# Nanobody mutations against a YbjN domain-containing protein

The target is a YbjN domain-containing protein from Pseudomonadota: MNFHKGTGMLAQKYKYNPLDDVECMFANQTHTTERRNSNEIVVEVSGKWDNMLLFFAWEENMNCLHISCLLNLEPANVNLPSIFELLALLNEDLWVGYFSYWEEMKMPVFKHSLFIDPDEFNFSGKLQQVINIALTECERAYPIFHAVLKQNIAPRKALLPLTIM

The starting binder is a nanobody, numbered sequentially along its chain: QVQLVESGGGLVQAGGSLRLSCAASESISSLLFMGWFRQAPGPEREFVATILIFSGRTYYRNSVKGRFTISRDNAKNTVYLQMNNMKPEDTAVYYCAAIRSPTSNPRRRFDYWGQGTQVTVSS

Co-folded model of the target and the binder:
């Protein structure tokens, strides 16, 4: 079915929604996925350390896809200045996105926002790369956050390379 | 938009049990997290427990682990907090809270709050 401008009908009636691509990417049975509405998808992904919650929010008015990945750490009482120091140090090493701390839930979150050009070819390839980066960085950061949040280890010590263990 | 109504608060003896309920005005499946916060005189409002509505995974403040259990009933659009082995330090106003999306909320504040229900633990 293509639109009336000589290349097809109905194309003008179907707005591109990047969450349709996200839904397809997670269609396999290894993840628990829920399309919550036209603008939101949540995926629970099994990780090396624990489950992670991958959340997608489509902000149609801004053509902006918000991606976040919540680290499934149980909340603990912790020194907030140490957490903020860890965030500053950890984020220097990221290529894309950033870690933040959800103070109310006491939960680390990786965040990235991606502006969508409706005419862009191969957007799903770019989206897959960002998702892979988010999951990879969360897997790397989980033990570091655990050390600071649960074990009260100083951020600079928690960031020491694992190769000197 | 989403209204949350707490019930089940009251007075309980130390070591006793109490169950709080939070009824939502619409399907809780539209929410990401739903849970409980509490506020005693003086200190800030503190996290108690939340449940990820989508999967049922639960999160607890360390001081209540093993004593408190959060659960949901999607059919009744209700979340419960079962509080066992209660201690005087559990005395607070308990608030039901919910959030739809942590990504679109830059401060990650919970979007919806109930009126609160008083819980008092006597020694």

All structures and binding effects described here are computed predictions, not laboratory measurements.

## p.Phe110Tyr

The binder's Phe110, in CDR3, packs against target Trp102, Glu104 and Met105, and its backbone hydrogen-bonds to Glu104. What consequence does p.Phe110Tyr have for predicted binding?

Binding becomes weaker in the model, so the starting sequence remains the working design. Tyr110 holds no steady contact, and binder Leu32, Phe33 and Ser55 also lose interactions. The added hydroxyl may suit this largely nonpolar site poorly.

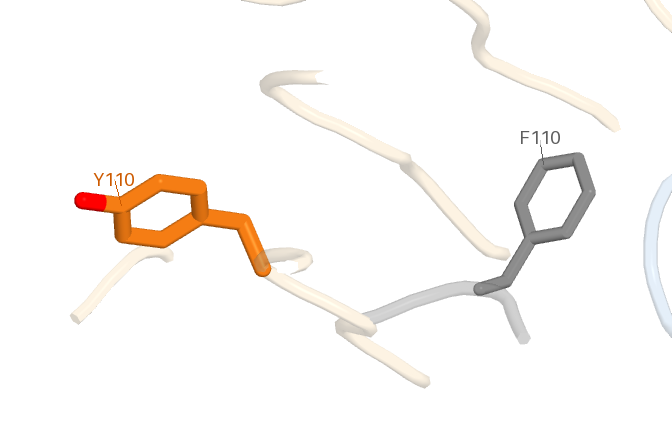
Close-up of p.Phe110Tyr with the old binder laid onto the new pose, using gray for the old side chain, orange for the new and blue for any target residues drawn. Only one of the repeated predictions is pictured each time, with dashes for its possible hydrogen bonds; the text goes by what most predictions agree on, which may be fewer bonds.

## p.Leu32Tyr/p.Tyr59Asn

In CDR1, Leu32 rests on target Val42 and Phe55; in CDR2, Tyr59 hydrogen-bonds to target Asn72 and packs against it and Met107. Is this variant predicted to lose affinity?

Yes, much predicted affinity is lost, and both mutations are dropped. The binder finds no reliable placement, so the contacts cannot show which change is responsible.

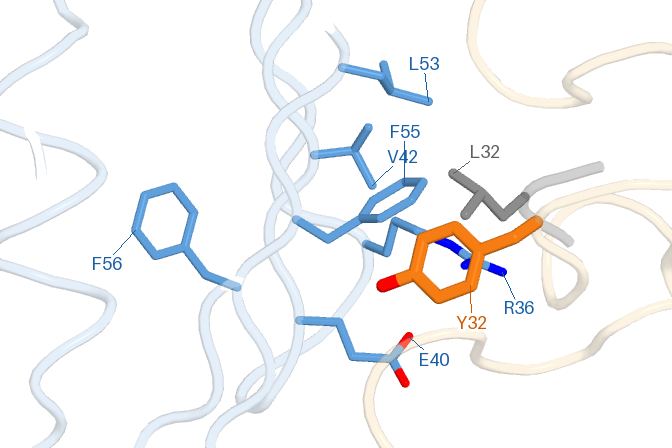
Close-up of p.Leu32Tyr with target Arg36, Val42 and Phe55.

## p.Phe33Arg

Phe33, in CDR1, sits against target Leu53, Leu70, Trp102 and Met105. In what direction, if any, would p.Phe33Arg move predicted binding?

Sharply downward, and Phe33 stays. No convincing complex emerges, probably because a charged group is costly to bury among these hydrophobic side chains.

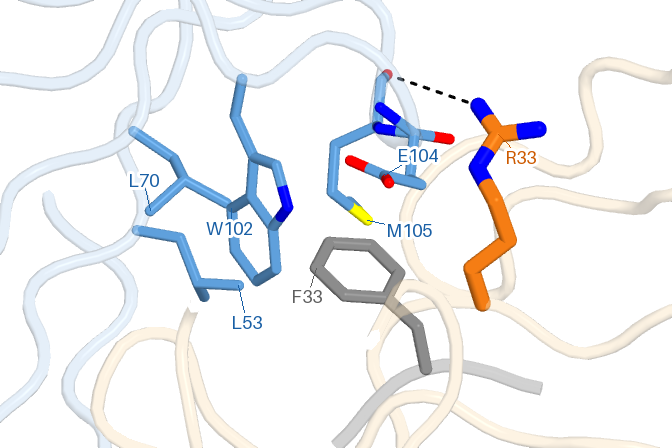
Close-up of p.Phe33Arg with target Leu53, Leu70, Trp102 and Met105.

## p.Leu31Phe

Leu31, in CDR1, hydrogen-bonds to target Arg36 through its backbone. Should p.Leu31Phe be avoided?

Not necessarily; it is predicted to be about neutral, and the working design keeps leucine. Phe31 only grazes Arg36. Since the original contact uses the backbone, the side chain probably contributes little.

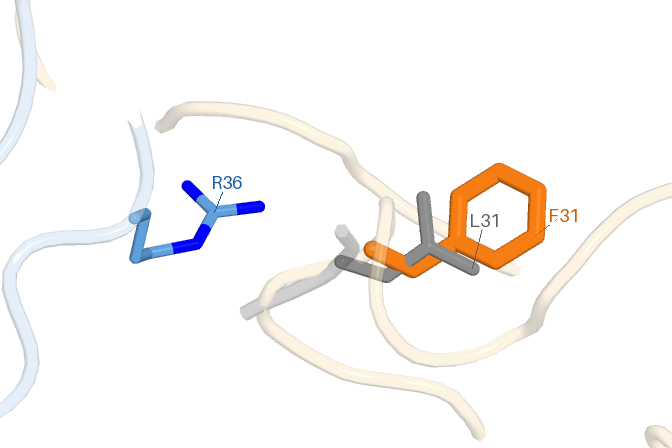
Close-up of p.Leu31Phe with target Arg36.

## p.Leu52Val/p.Phe54Tyr

In CDR2, Leu52 touches target Leu53, while Phe54 lies across target Thr32 to Glu34 and Val42 to Glu44. How does this pair of mutations look for binding?

Very poor; predicted binding deteriorates greatly, and neither is kept. The model cannot place the binder with confidence. Shortening the leucine or adding a hydroxyl to the ring could disturb packing on these strands, but the effects cannot be separated.

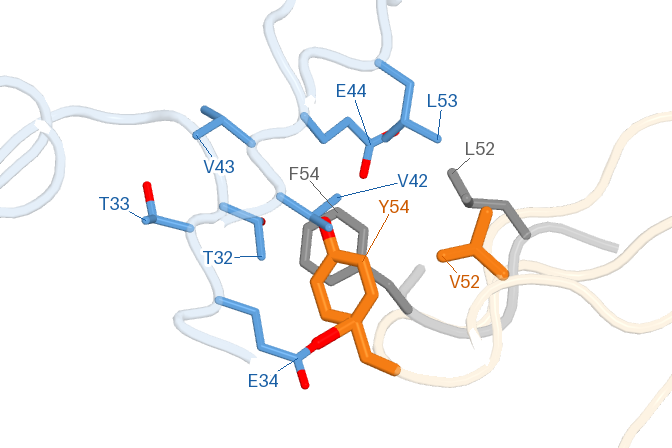
Close-up of p.Leu52Val/p.Phe54Tyr with target Thr32, Glu34, Val42, Glu44 and Leu53.

## p.Arg108Lys

Arg108, in CDR3, makes a backbone hydrogen bond to target Trp102 and packs against Trp102, Val109 and Lys111, close to that lysine's positive charge. What consequence does p.Arg108Lys have?

Essentially none; predicted binding is unchanged, and the mutation is not adopted. Lys108 keeps the positive charge but has no lasting contact with the target. The contacts do not explain why this costs so little.

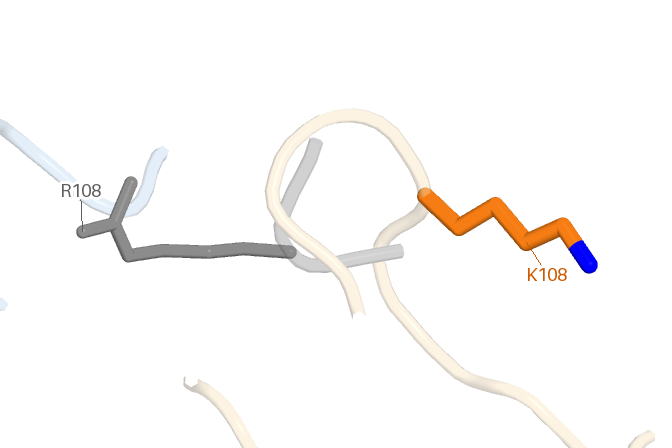
Close-up of p.Arg108Lys, with the old binder laid onto the new pose.

## p.Arg108Met

The binder's Arg108 still lies against target Trp102, Val109 and Lys111. Is the p.Arg108Met variant predicted to lose affinity?

No, it gains predicted affinity and becomes the working design. Met108 keeps the backbone bond to Trp102 and packs on it and target Leu70, while binder Pro106 gains a backbone hydrogen bond to Lys111. Methionine probably supplies a long nonpolar chain without the repulsion that arginine or lysine would face from Lys111.

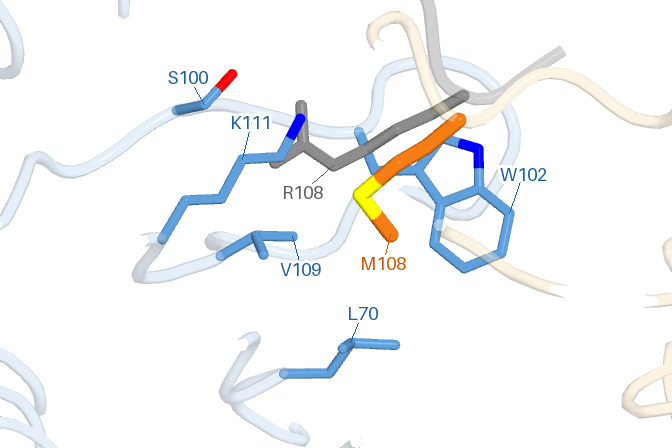
Close-up of p.Arg108Met with target Leu70, Trp102, Val109 and Lys111.

## p.Phe110Trp

Binder Phe110 continues to pack on target Trp102, Glu104 and Met105. In what direction, if any, would p.Phe110Trp move predicted binding?

Steeply downward, so Phe110 stays. Trp110 touches the same residues and hydrogen-bonds to Glu104, but binder Phe33 loses Met105. The larger ring may crowd the shared patch, although the contacts hardly explain so large a drop.

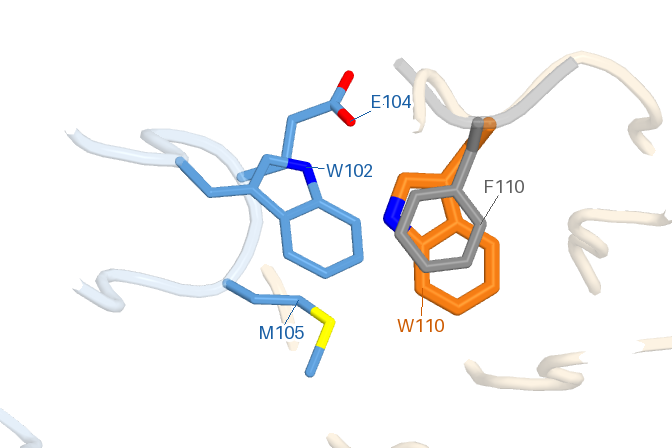
Close-up of p.Phe110Trp with target Trp102, Glu104 and Met105.

## p.Phe33Glu/p.Phe110Trp

Binder Phe33 and Phe110 share target Trp102 and Met105, with Phe33 also reaching Leu53 and Phe110 reaching Glu104. Should this combination be avoided?

Yes, predicted binding drops severely, and the pair is discarded. No dependable binding arrangement is found. Burying glutamate is plausibly unfavorable, but p.Phe110Trp is very damaging alone, so the share due to Glu33 is unknown.

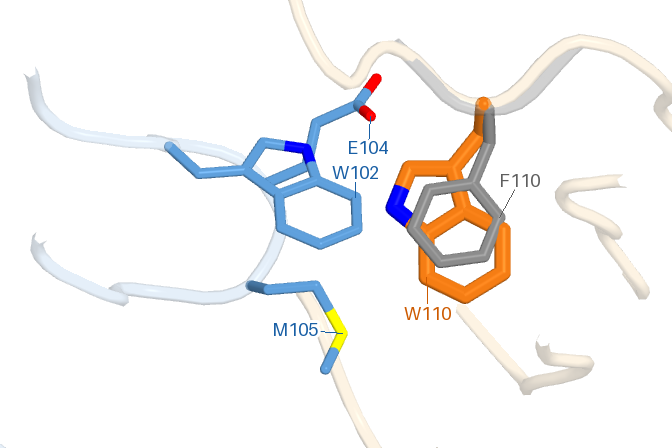
Close-up of p.Phe110Trp with target Trp102, Glu104 and Met105, the variant laid onto the earlier design's pose.

## p.Tyr59Asn

Binder Tyr59 now packs against target Asn72, Met105 and Met107. How does p.Tyr59Asn look by itself?

Unremarkable, with predicted binding about unchanged; tyrosine is retained. Asn59 touches target Pro75 instead, as does framework Phe47, which may compensate. This casts suspicion on p.Leu32Tyr in the earlier pairing, though the working design has since changed.

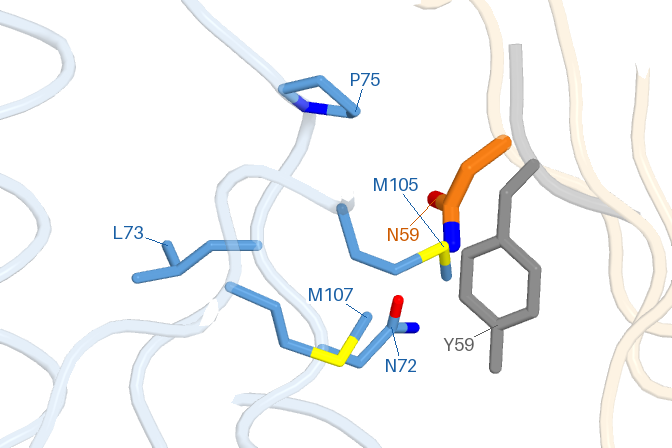
Close-up of p.Tyr59Asn with target Asn72, Pro75, Met105 and Met107.

## p.Ser55Asn/p.Ser104Arg

Ser55, in CDR2, hydrogen-bonds to target Glu44, while Ser104, in CDR3, has no regular partner. What consequence do these mutations have for predicted binding?

Binding becomes stronger in the model, and both enter the working design. Asn55 keeps the bond to Glu44. Arg104 forms a salt bridge with target Glu40, packs on Ala57 and hydrogen-bonds to the backbone of Asn39 and Trp58. Its reach may help, but this trial cannot assign the gain to either mutation.

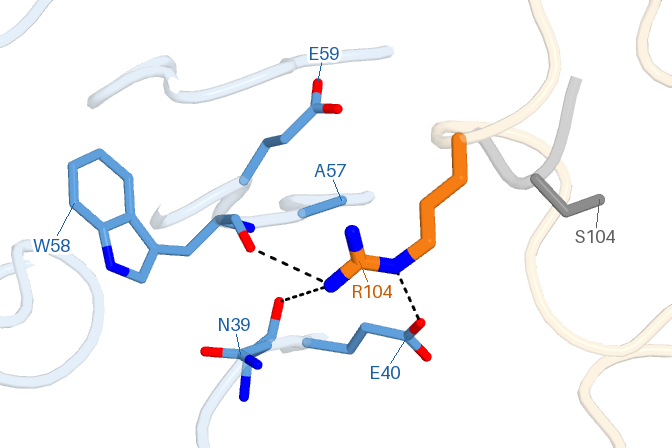
Close-up of p.Ser104Arg with target Asn39, Glu40, Ala57 and Trp58.

## p.Leu32Tyr/p.Phe110Tyr

Binder Leu32 now touches target Arg36, Val42 and Phe55, and Phe110 rests on target Trp102, Glu104 and Met105. Is the double tyrosine variant predicted to lose affinity?

Yes, predicted affinity is lost, and neither mutation is carried forward. Tyr32 gains a hydrogen bond to target Glu40 but leaves Val42, while Tyr110 and binder Pro102 both lose Trp102. The result fits the earlier loss with p.Phe110Tyr alone, leaving the effect of Tyr32 uncertain.

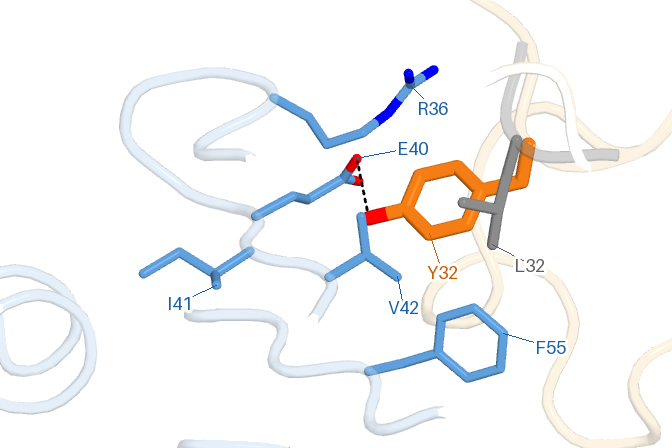
Close-up of p.Leu32Tyr with target Arg36, Glu40, Val42 and Phe55.

## p.Arg104Leu

Binder Arg104 engages target Glu40, Ala57 and the backbone of Asn39 and Trp58. In what direction, if any, would p.Arg104Leu move predicted binding?

In no clear direction; it stays put, and arginine remains. Leu104 keeps only the packing on Ala57, so the salt bridge and hydrogen bonds appear dispensable. Exposed polar contacts often gain little over contact with water. The earlier improvement may instead reflect packing here, Asn55, or both.

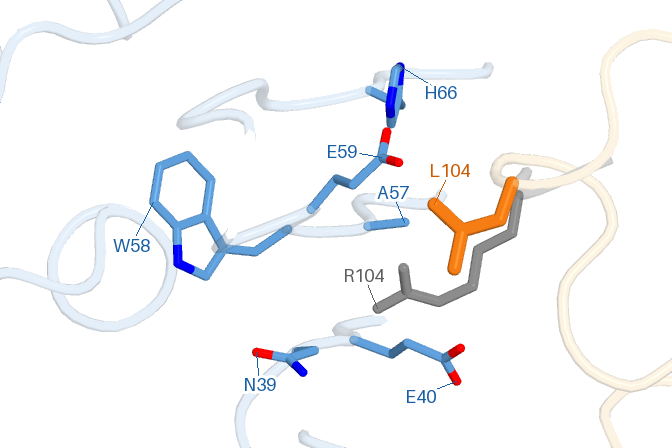
Close-up of p.Arg104Leu with target Asn39, Glu40, Ala57 and Trp58.

## p.Met108Gly

Binder Met108 now packs against target Trp102, Val109 and Lys111, with its backbone bonded to Trp102. Should p.Met108Gly be avoided?

Yes, predicted binding falls a long way, and methionine stays. Gly108 merely brushes target Trp102 and Glu104, and binder Leu32 and Phe33 lose some packing. Unlike the long residues tried here, glycine offers no side chain and may also loosen CDR3.

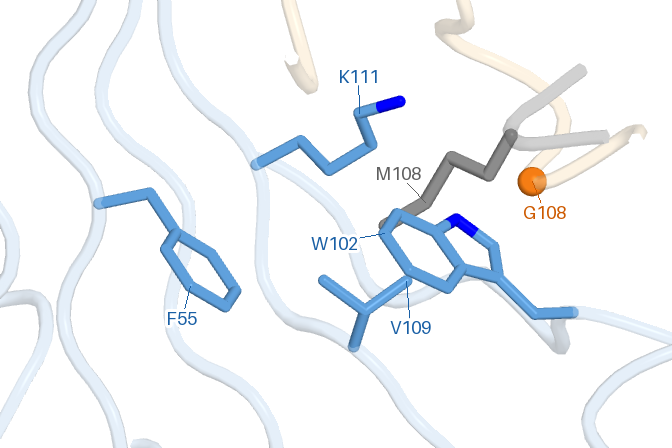
Close-up of p.Met108Gly with target Trp102, Val109 and Lys111.

## p.Leu31Trp

Binder Leu31 now makes only glancing contact with target Arg36. How does p.Leu31Trp look for binding?

Very poor; predicted binding deteriorates markedly, and the mutation is dropped. Trp31 makes a backbone hydrogen bond to Arg36, but in CDR3, Pro102 loses target Trp102 and Thr103 loses target Ala57 and His66. The bulky indole may shift the loops in a way that phenylalanine does not.

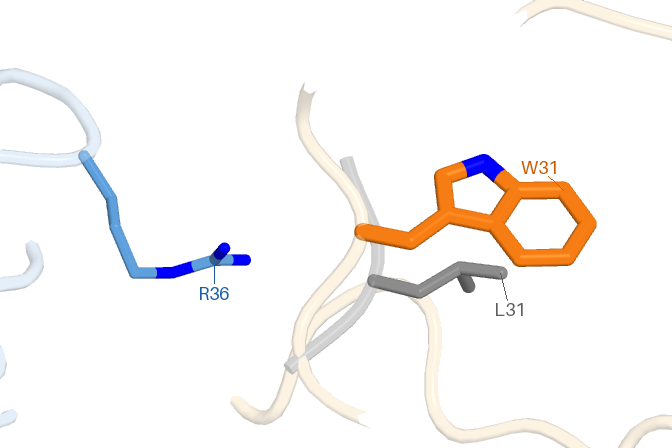
Close-up of p.Leu31Trp with target Arg36.

## p.Leu31Tyr

The binder's Leu31 again starts at the fringe of target Arg36. What consequence does p.Leu31Tyr have for predicted binding?

Practically none; it is unchanged, and Leu31 stays. Tyr31 likewise only skims Arg36. As with phenylalanine, a single ring seems to be tolerated without adding anything useful.

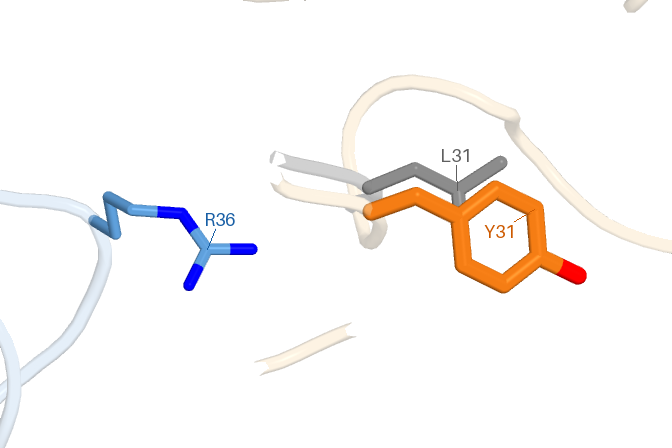
Close-up of p.Leu31Tyr with target Arg36.

## p.Leu32Asp

Binder Leu32 lies against target Arg36, Val42 and Phe55. Is the p.Leu32Asp variant predicted to lose affinity?

No, it gains predicted affinity and becomes the working design. Asp32 gives up Val42 but forms a salt bridge with Arg36 and still touches Phe55, which binder Leu52 now also reaches. A short acidic side chain probably complements the arginine in a way that leucine and tyrosine cannot.

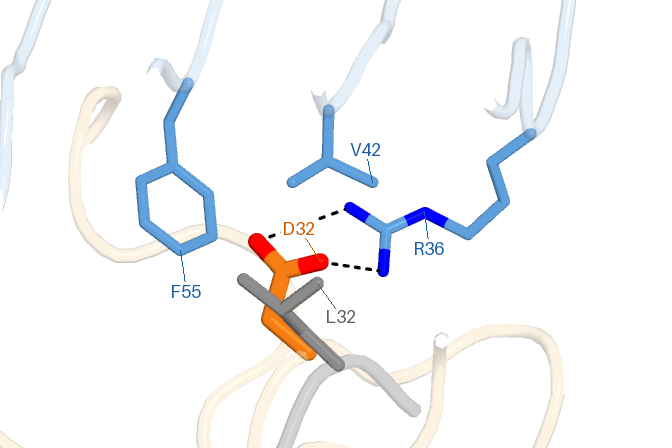
Close-up of p.Leu32Asp with target Arg36, Val42 and Phe55.

## p.Ser29Gly/p.Phe110Tyr

Ser29, in CDR1, scarcely meets target Arg36, while Phe110 packs on target Trp102, Glu104 and Met105. In what direction, if any, would these mutations move predicted binding?

Downward, and neither is kept. Gly29 remains marginal, while Tyr110 and framework Phe47 both lose Met105. Tyr110 is the likelier cause, given its effect alone, but glycine may contribute.

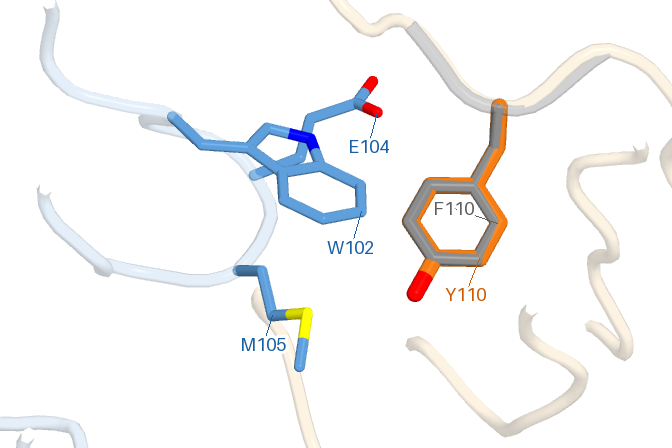
Close-up of p.Phe110Tyr with target Trp102, Glu104 and Met105.

## The final design and what the target favors

The best design carries p.Leu32Asp/p.Ser55Asn/p.Ser104Arg/p.Arg108Met. It is predicted to bind far better than the starting nanobody, with a confidently modelled interface.

Its sequence is: QVQLVESGGGLVQAGGSLRLSCAASESISSLDFMGWFRQAPGPEREFVATILIFNGRTYYRNSVKGRFTISRDNAKNTVYLQMNNMKPEDTAVYYCAAIRSPTRNPRMRFDYWGQGTQVTVSS

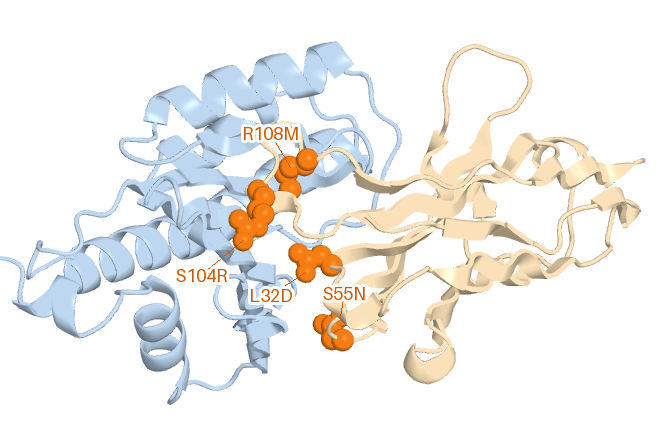
The whole final complex, with the target pale blue, the binder pale orange and side chains that differ from the start as orange spheres.

The predictions favor nonpolar coverage of target Phe55, Trp102 and Met105, built around binder Phe33 and Phe110. They also favor a long, uncharged residue such as methionine at binder position 108, beside target Lys111, and aspartate at position 32, facing target Arg36. Binder Leu52 and Phe54 pack on the target's strands and seem worth preserving, although they are tested only together.

Other binder positions allow more freedom. Position 104 accepts arginine or leucine against target Ala57, position 59 accepts tyrosine or asparagine, and either serine or asparagine at 55 can hydrogen-bond to target Glu44.

In the binder, the predictions argue against charge at position 33, tyrosine or tryptophan at 110, glycine at 108 and tryptophan at 31. Tyrosine at 32 appears only in unfavorable pairs and remains doubtful.